# A nanobody against a Chitinolyticbacter hemerythrin domain-containing protein

A histidine sits in a short loop of the target, a hemerythrin domain-containing protein from Chitinolyticbacter, with its backbone available for hydrogen bonding. Beside it, helices form a largely hydrophobic surface edged with charged residues. The binder is a nanobody (VHH) that meets this site mainly through CDR1 and CDR3. All structures and outcomes here come from computational prediction, and none has been confirmed by experiment.

Target sequence: MPPTATSSRVASTAVPETARDQVFDLLRSEHRHIRQAFRDVDRFGSSSLQGVELVARTCAALEAHIRLEEELFYPVARTGWRASALVDAAEVRYRGIKQLLTELKRMPADDARFNASFSVLAGYMRLQMREEENVLFKVLIHTPLHWQALFDAMRRRQAELVDEYCLALRRGKRALGPQLISSPSRSTP

Starting nanobody: EVQLVESGGGLVRAGGSLRLSCAASLRTSSLYGYILGWFRQDPGKEREFVAAINWGSGSTSYPDSVKGRFTISKDNARNAVYLQMNNLKPEDTAVYYCAVRNEFVADGEKYAYWGQGTQVTVSS

The two are predicted to dock like this:
Amino acid sequence: MPPTATSSRVASTAVPETARDQVFDLLRSEHRHIRQAFRDVDRFGSSSLQGVELVARTCAALEAHIRLEEELFYPVARTGWRASALVDAAEVRYRGIKQLLTELKRMPADDARFNASFSVLAGYMRLQMREEENVLFKVLIHTPLHWQALFDAMRRRQAELVDEYCLALRRGKRALGPQLISSPSRSTP
Amino acid sequence: EVQLVESGGGLVRAGGSLRLSCAASLRTSSLYGYILGWFRQDPGKEREFVAAINWGSGSTSYPDSVKGRFTISKDNARNAVYLQMNNLKPEDTAVYYCAVRNEFVADGEKYAYWGQGTQVTVSS
Repeated sequence: MPPTATSSRVASTAVPETARDQVFDLLRSEHRHIRQAFRDVDRFGSSSLQGVELVARTCAALEAHIRLEEELFYPVARTGWRASALVDAAEVRYRGIKQLLTELKRMPADDARFNASFSVLAGYMRLQMREEENVLFKVLIHTPLHWQALFDAMRRRQAELVDEYCLALRRGKRALGPQLISSPSRSTP
Repeated sequence: EVQLVESGGGLVRAGGSLRLSCAASLRTSSLYGYILGWFRQDPGKEREFVAAINWGSGSTSYPDSVKGRFTISKDNARNAVYLQMNNLKPEDTAVYYCAVRNEFVADGEKYAYWGQGTQVTVSS
């Protein structure tokens, strides 16, 4: 719902003034939630019972975020002035991040490398988010996109992806029952 | 970025049917945010819009000349679109092209990627 500048909004709201700003703020909001999830895992320890559940939810959120960007955001971002190389690099970094996500989902929480693998994943993801916010968004400011339509599509897709990964997490828990050996409540893929 | 391959053209009698296929090959695994369309062209004439489908929403569009006779559909698993052409008429004779555009690029309302075309000939 990107209102135009004609709406008389008081500065106390978080509603952006343009549809472009709403697209960027949608992604920044997801980045804030991801950063908080990384801090929460650090606080609880990724191998604790609560930490294992939080890592699973964090990985699901990361997968949803990556799919949203690769499906809707990166294809249009590539059309920005001199943005193609930035998007290429971002997609290559996501290929590596996706490999780590896959490995973590297969890995038992008591694996000696579990904590280190998650820590490395978080570091790569922090770099990705900083590059987007500090570099990519800036080069896209003047790109001629249908920003309102893009925002509406990204919100709809975001909701669909959240539902998809929440269902997968629930099915994983029900299908496996109580945690026994290295059969964690991981969702595919 | 996107490669398109059409198939299914041929010779058919007036009143008959054909089904065209267009397979899309992408860098990514998804056509979400893209619009795929069918166009046709007689030699020496401009290309004519025939059908389009929004991959994400499934919404379709047709000009009056084919509405009710042609149906565009998609197959998510195969990354393909189809054009079912029924009650074919001699004036439907043309080379049919598959094309794709991103719906959110403002100057991309023109289709950026095109297939090689497939001939449809409708005899009396």

Numbering is sequential along each chain and follows no antibody scheme. Every substitution is in the nanobody, and each variant is compared with the working design, the best one up to that point.

## The surface around the target's Leu72 and Pro75

The first variant puts alanine in place of Gly33, a CDR1 residue that only grazes the target's Leu72. Predicted binding is improved, and Ala33 enters the working design. Its methyl group rests against Leu72, and the binder's Tyr34 settles onto the target's Pro75, although the binder's Arg27 loses a salt bridge to the target's Glu91. The small side chain probably fills a gap over a hydrophobic surface.

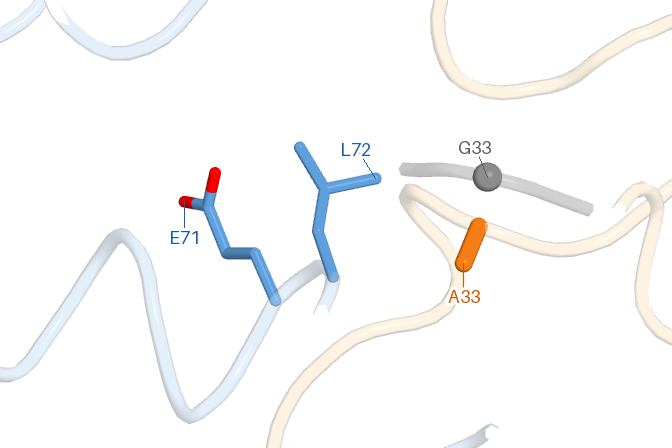
Alanine in place of Gly33 near the target's Glu71 and Leu72, with the old side chain in gray, the new one in orange and target residues in blue. Here and below, any dashes link polar atoms that lie close in one sampled model; the text goes by what most predictions agree on, which may be fewer bonds.

In CDR3, glutamine goes in place of Asn102, which brushes the target's Pro75 and Val76. This variant comes out behind in the prediction. Gln102 skims Pro75 and Thr79. The binder's Val105 gains contact with Thr79, but its Tyr34 and Ala106 lose their packing with the target's Pro75 and Leu145, respectively. The longer amide seems to disturb its neighbours without fitting closely itself.

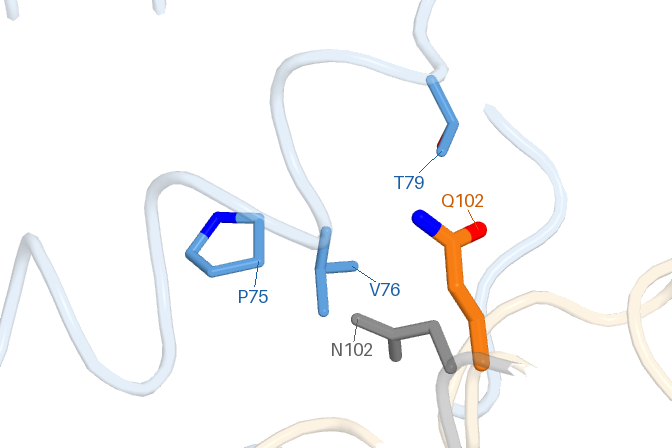
Glutamine in place of Asn102, with the target's Pro75, Val76 and Thr79.

## The hydrophobic pocket and its charged rim

The next variant has tryptophan in place of Tyr32, lysine in place of Glu103 and glutamate in place of Phe104. Tyr32 lies against the target's Glu71, Leu72 and Arg157, while Glu103 just reaches its His146. Phe104 occupies a pocket formed by the target's Leu72, Val76, Ala149, Leu150 and Ala153, and makes a backbone-to-backbone hydrogen bond with His146. Predicted affinity decreases sharply, and the model finds no reliable binding arrangement. Burying a carboxylate in that pocket is a plausible cause, though the other substitutions may contribute.

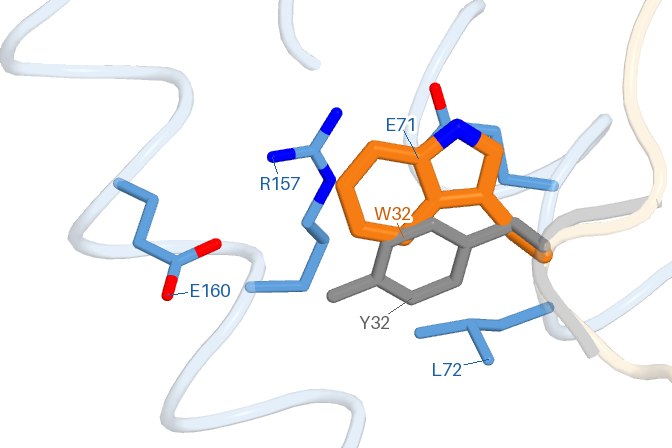
Tryptophan in place of Tyr32, overlaid on the earlier design's pose, with the target's Glu71, Leu72, Arg157 and Glu160.

Another combines asparagine in place of Arg27, arginine in place of Glu103 and tyrosine in place of Phe104. Arg27 forms a salt bridge with the target's Asp88 while lying near its like-charged Arg78, and the other two sit at His146 and in the pocket. Predicted binding is reduced. Tyr104 keeps the phenylalanine's contacts, Arg103 remains peripheral, and the binder's Val105 gains a backbone hydrogen bond to His146. However, Asn27 loses the salt bridge and Ala33 comes away from the target's Leu72. Either loss could matter, as could a hydroxyl in nonpolar surroundings.

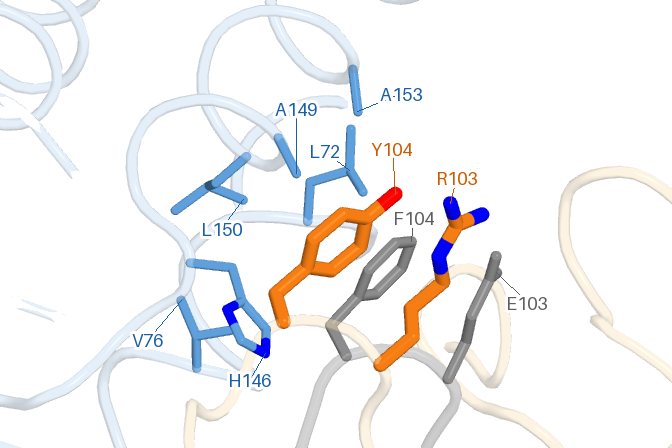
Tyrosine in place of Phe104 and arginine in place of Glu103, with the target's Leu72, Val76, His146, Ala149, Leu150 and Ala153.

Now take glutamate in place of Ser30, isoleucine in place of Tyr32 and threonine in place of Val105. Ser30 grazes the target's Glu71, Tyr32 spans Glu71, Leu72 and Arg157, and Val105 lightly touches Val76, Thr79 and the His146 loop. The variant falls far behind in the prediction. Glu30 brings negative charge close to Glu71, Ile32 misses Arg157, and the binder's Ala33 and Tyr34 lose their packing. Repulsion and a looser CDR1 probably outweigh a new backbone hydrogen bond from Thr105 to His146.

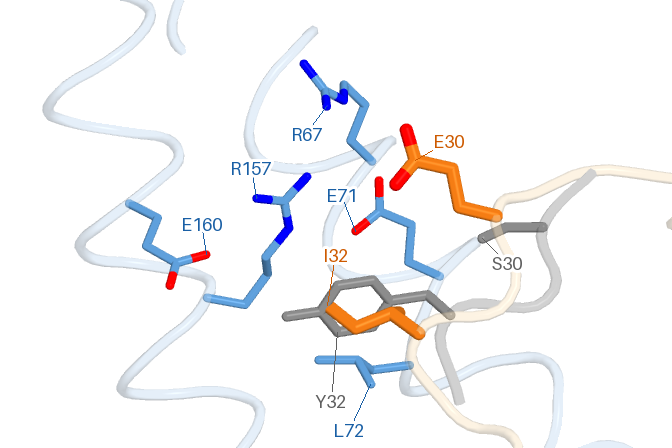
Isoleucine in place of Tyr32 and glutamate in place of Ser30, with the target's Arg67, Glu71, Leu72, Arg157 and Glu160.

Isoleucine in place of Phe104, on its own, exchanges the ring in the pocket for an aliphatic group. Predicted binding is greatly reduced. Ile104 keeps the backbone bond and touches the target's Val76, Ala149 and Leu150, but misses Leu72 and Ala153. The binder's Tyr32, Ala33 and Tyr34 each lose contact as well. Hydrophobicity alone is apparently insufficient: a side chain branched at its β-carbon may be the wrong shape here.

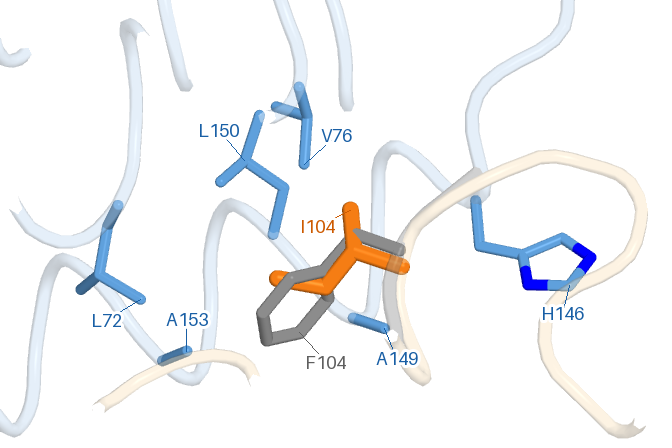
Isoleucine in place of Phe104, with the target's Leu72, Val76, His146, Ala149, Leu150 and Ala153.

The following variant carries valine in place of Ser29, tyrosine in place of Glu103 and glycine in place of Phe104. Ser29 and Glu103 make only glancing contact with the target's Glu70 and His146, respectively, whereas Phe104 fills the pocket. Predicted affinity drops steeply. The nanobody shifts, Tyr103 leans on the target's Ala149, and Val29 stays marginal. Gly104 retains the backbone bond to His146, but the binder's Ala106 loses its bond to the target's Pro144. The emptied pocket is the likeliest explanation.

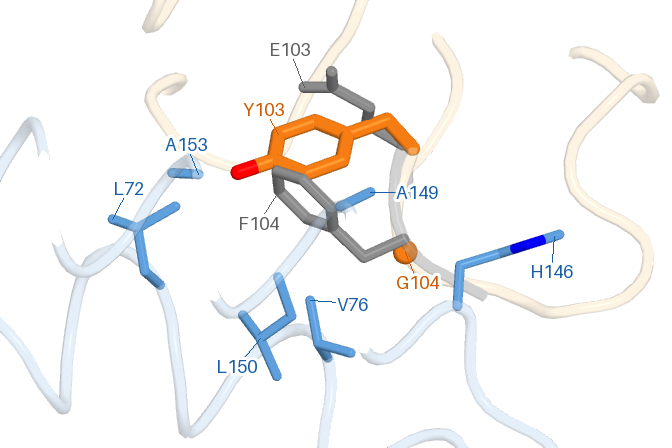
Glycine in place of Phe104 and tyrosine in place of Glu103, with the target's Leu72, Val76, His146, Ala149, Leu150 and Ala153.

Within CDR1, one variant sets glutamate in place of Arg27, histidine in place of Tyr32 and methionine in place of Tyr34. The original residues pair with the target's Asp88, span its Glu71, Leu72 and Arg157, and cover its Pro75, respectively. Predicted affinity decreases. Glu27 finds no lasting partner, Met34 only skims Pro75, and His32 keeps Glu71 and Arg157 but leaves Leu72, as does the binder's Phe104. Thinner hydrophobic coverage and the missing salt bridge are both possible causes.

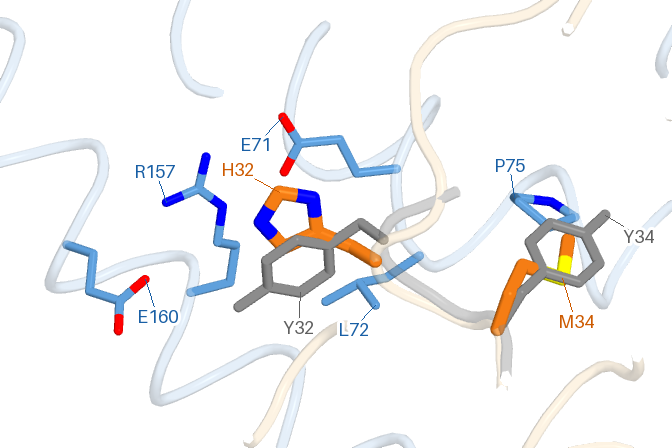
Histidine in place of Tyr32 and methionine in place of Tyr34, with the target's Glu71, Leu72, Pro75, Arg157 and Glu160.

Back at the pocket, threonine goes in place of Phe104, whose ring reaches from the target's Leu72 to its Ala153. Predicted binding is much reduced, and the model cannot place the nanobody with confidence. Threonine is short, β-branched and polar, all of which plausibly suit this pocket poorly.

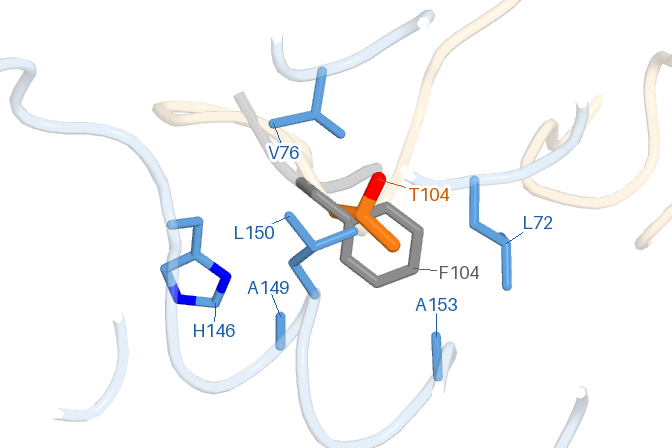
Threonine in place of Phe104, with the target's Leu72, Val76, His146, Ala149, Leu150 and Ala153.

Valine in place of Phe104 offers the same pocket a side chain of threonine's shape without the hydroxyl. It too comes out far behind in the prediction, with no dependable structure for the complex. Polarity alone is therefore unlikely to explain the threonine result, and size and shape are implicated.

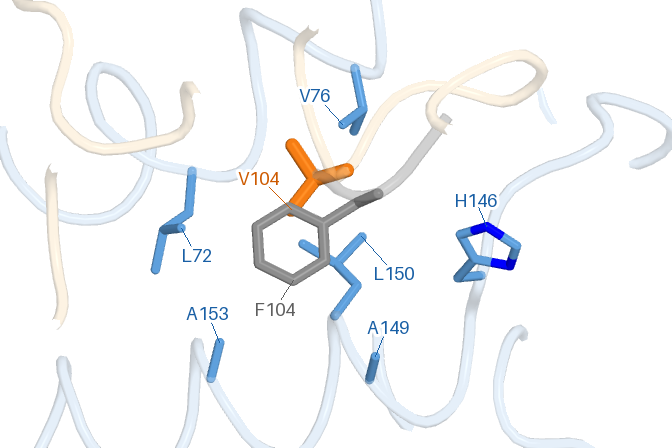
Valine in place of Phe104, overlaid on the earlier design's pose, with the target's Leu72, Val76, His146, Ala149, Leu150 and Ala153.

Methionine in place of Phe104 replaces the ring's pocket contacts with those of a flexible, unbranched chain. Predicted binding is essentially unchanged, and the working design keeps phenylalanine. Met104 touches the same target residues as Ile104, so those contacts do not explain the difference between them. Here, though, CDR1 keeps its packing. The binder's Val105 also gains the target's Val76 and Thr79, and Glu103 gains a backbone hydrogen bond to His146, while Ala106 loses its Pro144 bond and Leu145 contact. Methionine may be long and pliable enough to fill the space without displacing CDR1.

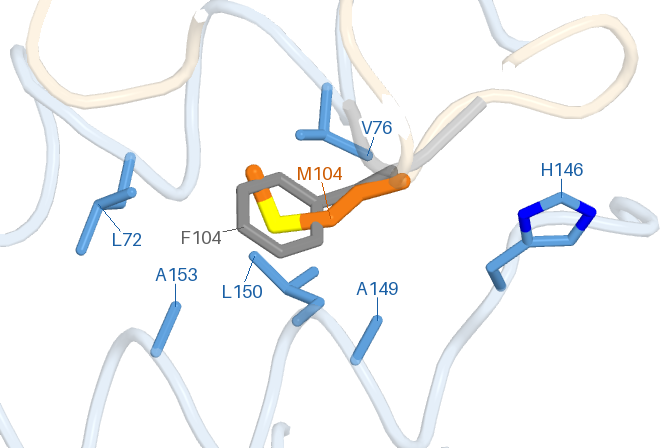
Methionine in place of Phe104, with the target's Leu72, Val76, His146, Ala149, Leu150 and Ala153.

Around the pocket, a variant has leucine in place of Tyr32, leucine in place of Asn102 and alanine in place of Glu103. Tyr32 contacts the target's Glu71, Leu72 and Arg157, Asn102 brushes Pro75 and Val76, and Glu103 grazes His146. Predicted affinity increases, and all three substitutions join the working design. Leu32 preserves the tyrosine's contacts, Leu102 sits against Pro75, and Ala103 makes no steady contact. The binder's Val105 gains a backbone hydrogen bond to His146. Nonpolar packing on the proline is an attractive explanation, but no substitution can be credited individually.

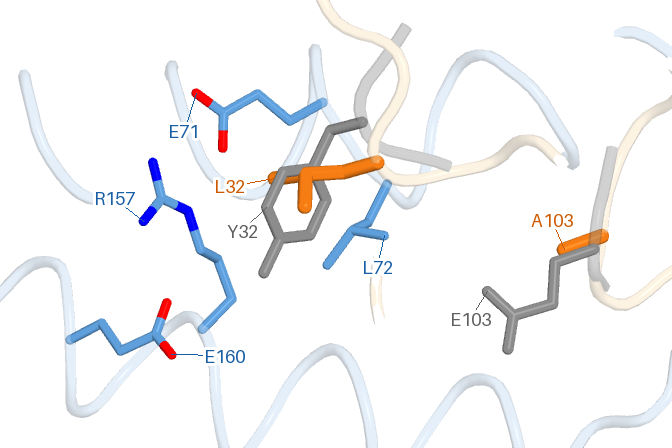
Leucine in place of Tyr32 and alanine in place of Glu103, with the target's Glu71, Leu72, Arg157 and Glu160.

## The target's loop from Pro144 to His146

Further along CDR3, glutamine goes in place of Asp107, which only just meets the target's His146. The prediction is about level, so aspartate stays. Gln107 makes no persistent contact, suggesting that the charge at this position contributes little.

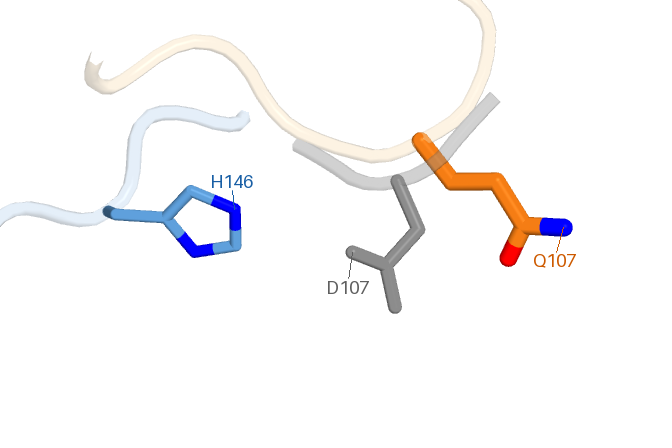
Glutamine in place of Asp107, with the target's His146.

The next variant introduces isoleucine in place of Tyr34, phenylalanine in place of Ala106 and serine in place of Asp107. In the working design, Tyr34 lightly touches the target's Pro75 and Asp107 its His146, while Ala106 rests on its Pro144 and shares a backbone hydrogen bond with it. Predicted binding is strongly reduced. Phe106 spreads across Pro144, Leu145 and His146, but the backbone bond is gone, and neither Ile34 nor Ser107 holds a contact. The ring may push the backbones apart, although losing Tyr34 could also matter.

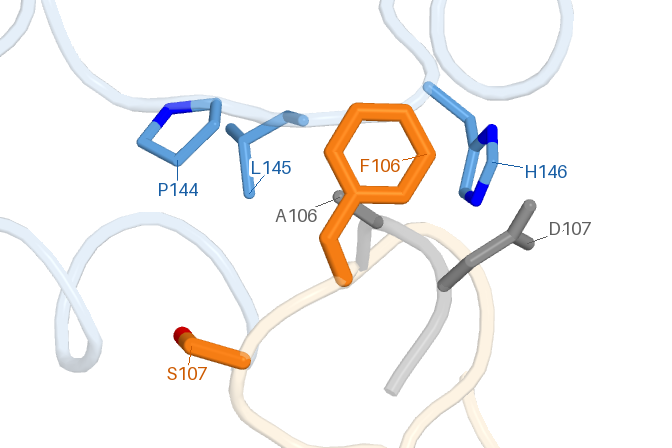
Phenylalanine in place of Ala106 and serine in place of Asp107, with the target's Pro144, Leu145 and His146.

## Where CDR1 and CDR3 meet the helices

Consider isoleucine in place of Leu32, glycine in place of Leu102 and glutamate in place of Phe104. These residues cover, in turn, the target's Glu71, Leu72 and Arg157, its Pro75, and its pocket. The variant lands far behind in the prediction, with no trustworthy bound arrangement. Charge in the pocket is again a suspect, possibly compounded by lost packing at Pro75.

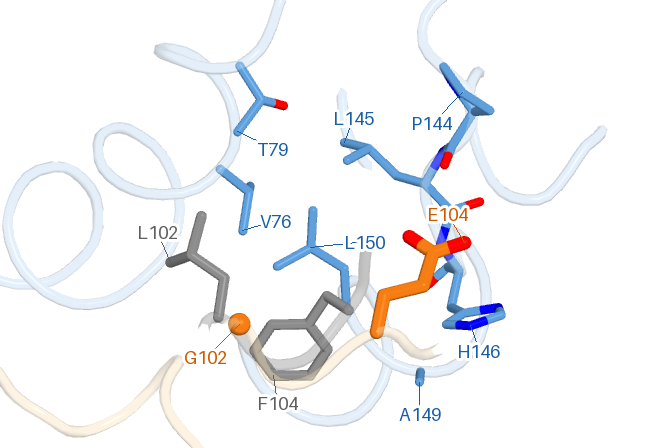
Glutamate in place of Phe104 and glycine in place of Leu102, overlaid on the earlier design's pose, with target residues including Val76, Thr79, His146, Ala149 and Leu150.

Another variant places methionine in place of Arg27, aspartate in place of Ser30 and asparagine in place of Phe104. Arg27 now only grazes the target's Glu91, Ser30 lies against its Glu71, and Phe104 fills the pocket. Predicted affinity decreases markedly, and the model settles on no convincing complex. A small polar group in the pocket and an acid near Glu71 could each be responsible.

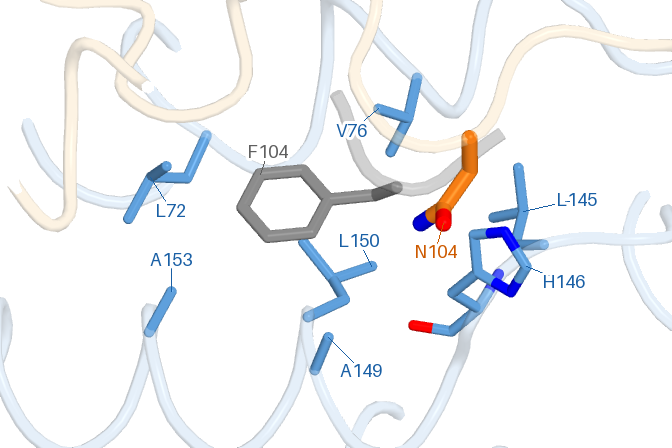
Asparagine in place of Phe104, overlaid on the earlier design's pose, with the target's Leu72, Val76, Leu145, His146, Ala149, Leu150 and Ala153.

## The whole interface

The best design overall has leucine in place of Tyr32, alanine in place of Gly33, leucine in place of Asn102 and alanine in place of Glu103. It comes out far ahead of the starting nanobody in the prediction, and its interface is modelled with confidence.

Final nanobody: EVQLVESGGGLVRAGGSLRLSCAASLRTSSLLAYILGWFRQDPGKEREFVAAINWGSGSTSYPDSVKGRFTISKDNARNAVYLQMNNLKPEDTAVYYCAVRLAFVADGEKYAYWGQGTQVTVSS

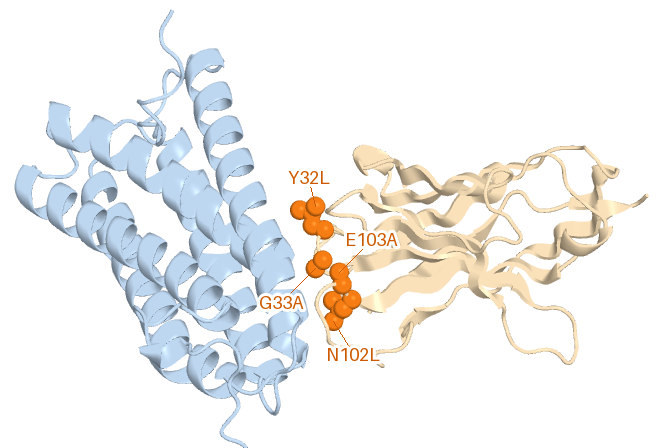
The final complex, with the target in pale blue, the binder in pale orange and the side chains that differ from the start as orange spheres.

Above all, the predictions favor a large hydrophobic side chain at binder position 104, in the target's pocket of Leu72, Val76, Ala149, Leu150 and Ala153. Phenylalanine serves, and methionine does about as well. Around it they favor alanine at binder position 33, against the target's Leu72 and Pro75, and, as part of a combination, leucines at 32 and 102 to cover Leu72 and Pro75. In the favored design, the backbone of binder residues 104 to 106 hydrogen-bonds to the target's His146 and Pro144, with a small side chain at 106, while the side chains at 103 and 107 contribute little contact.

The predictions argue most clearly against β-branched residues at 104. With less certainty, because these substitutions came in groups, they also disfavor tiny, polar or charged residues there, an acid at 30 beside the target's Glu71, and a bulky ring at 106.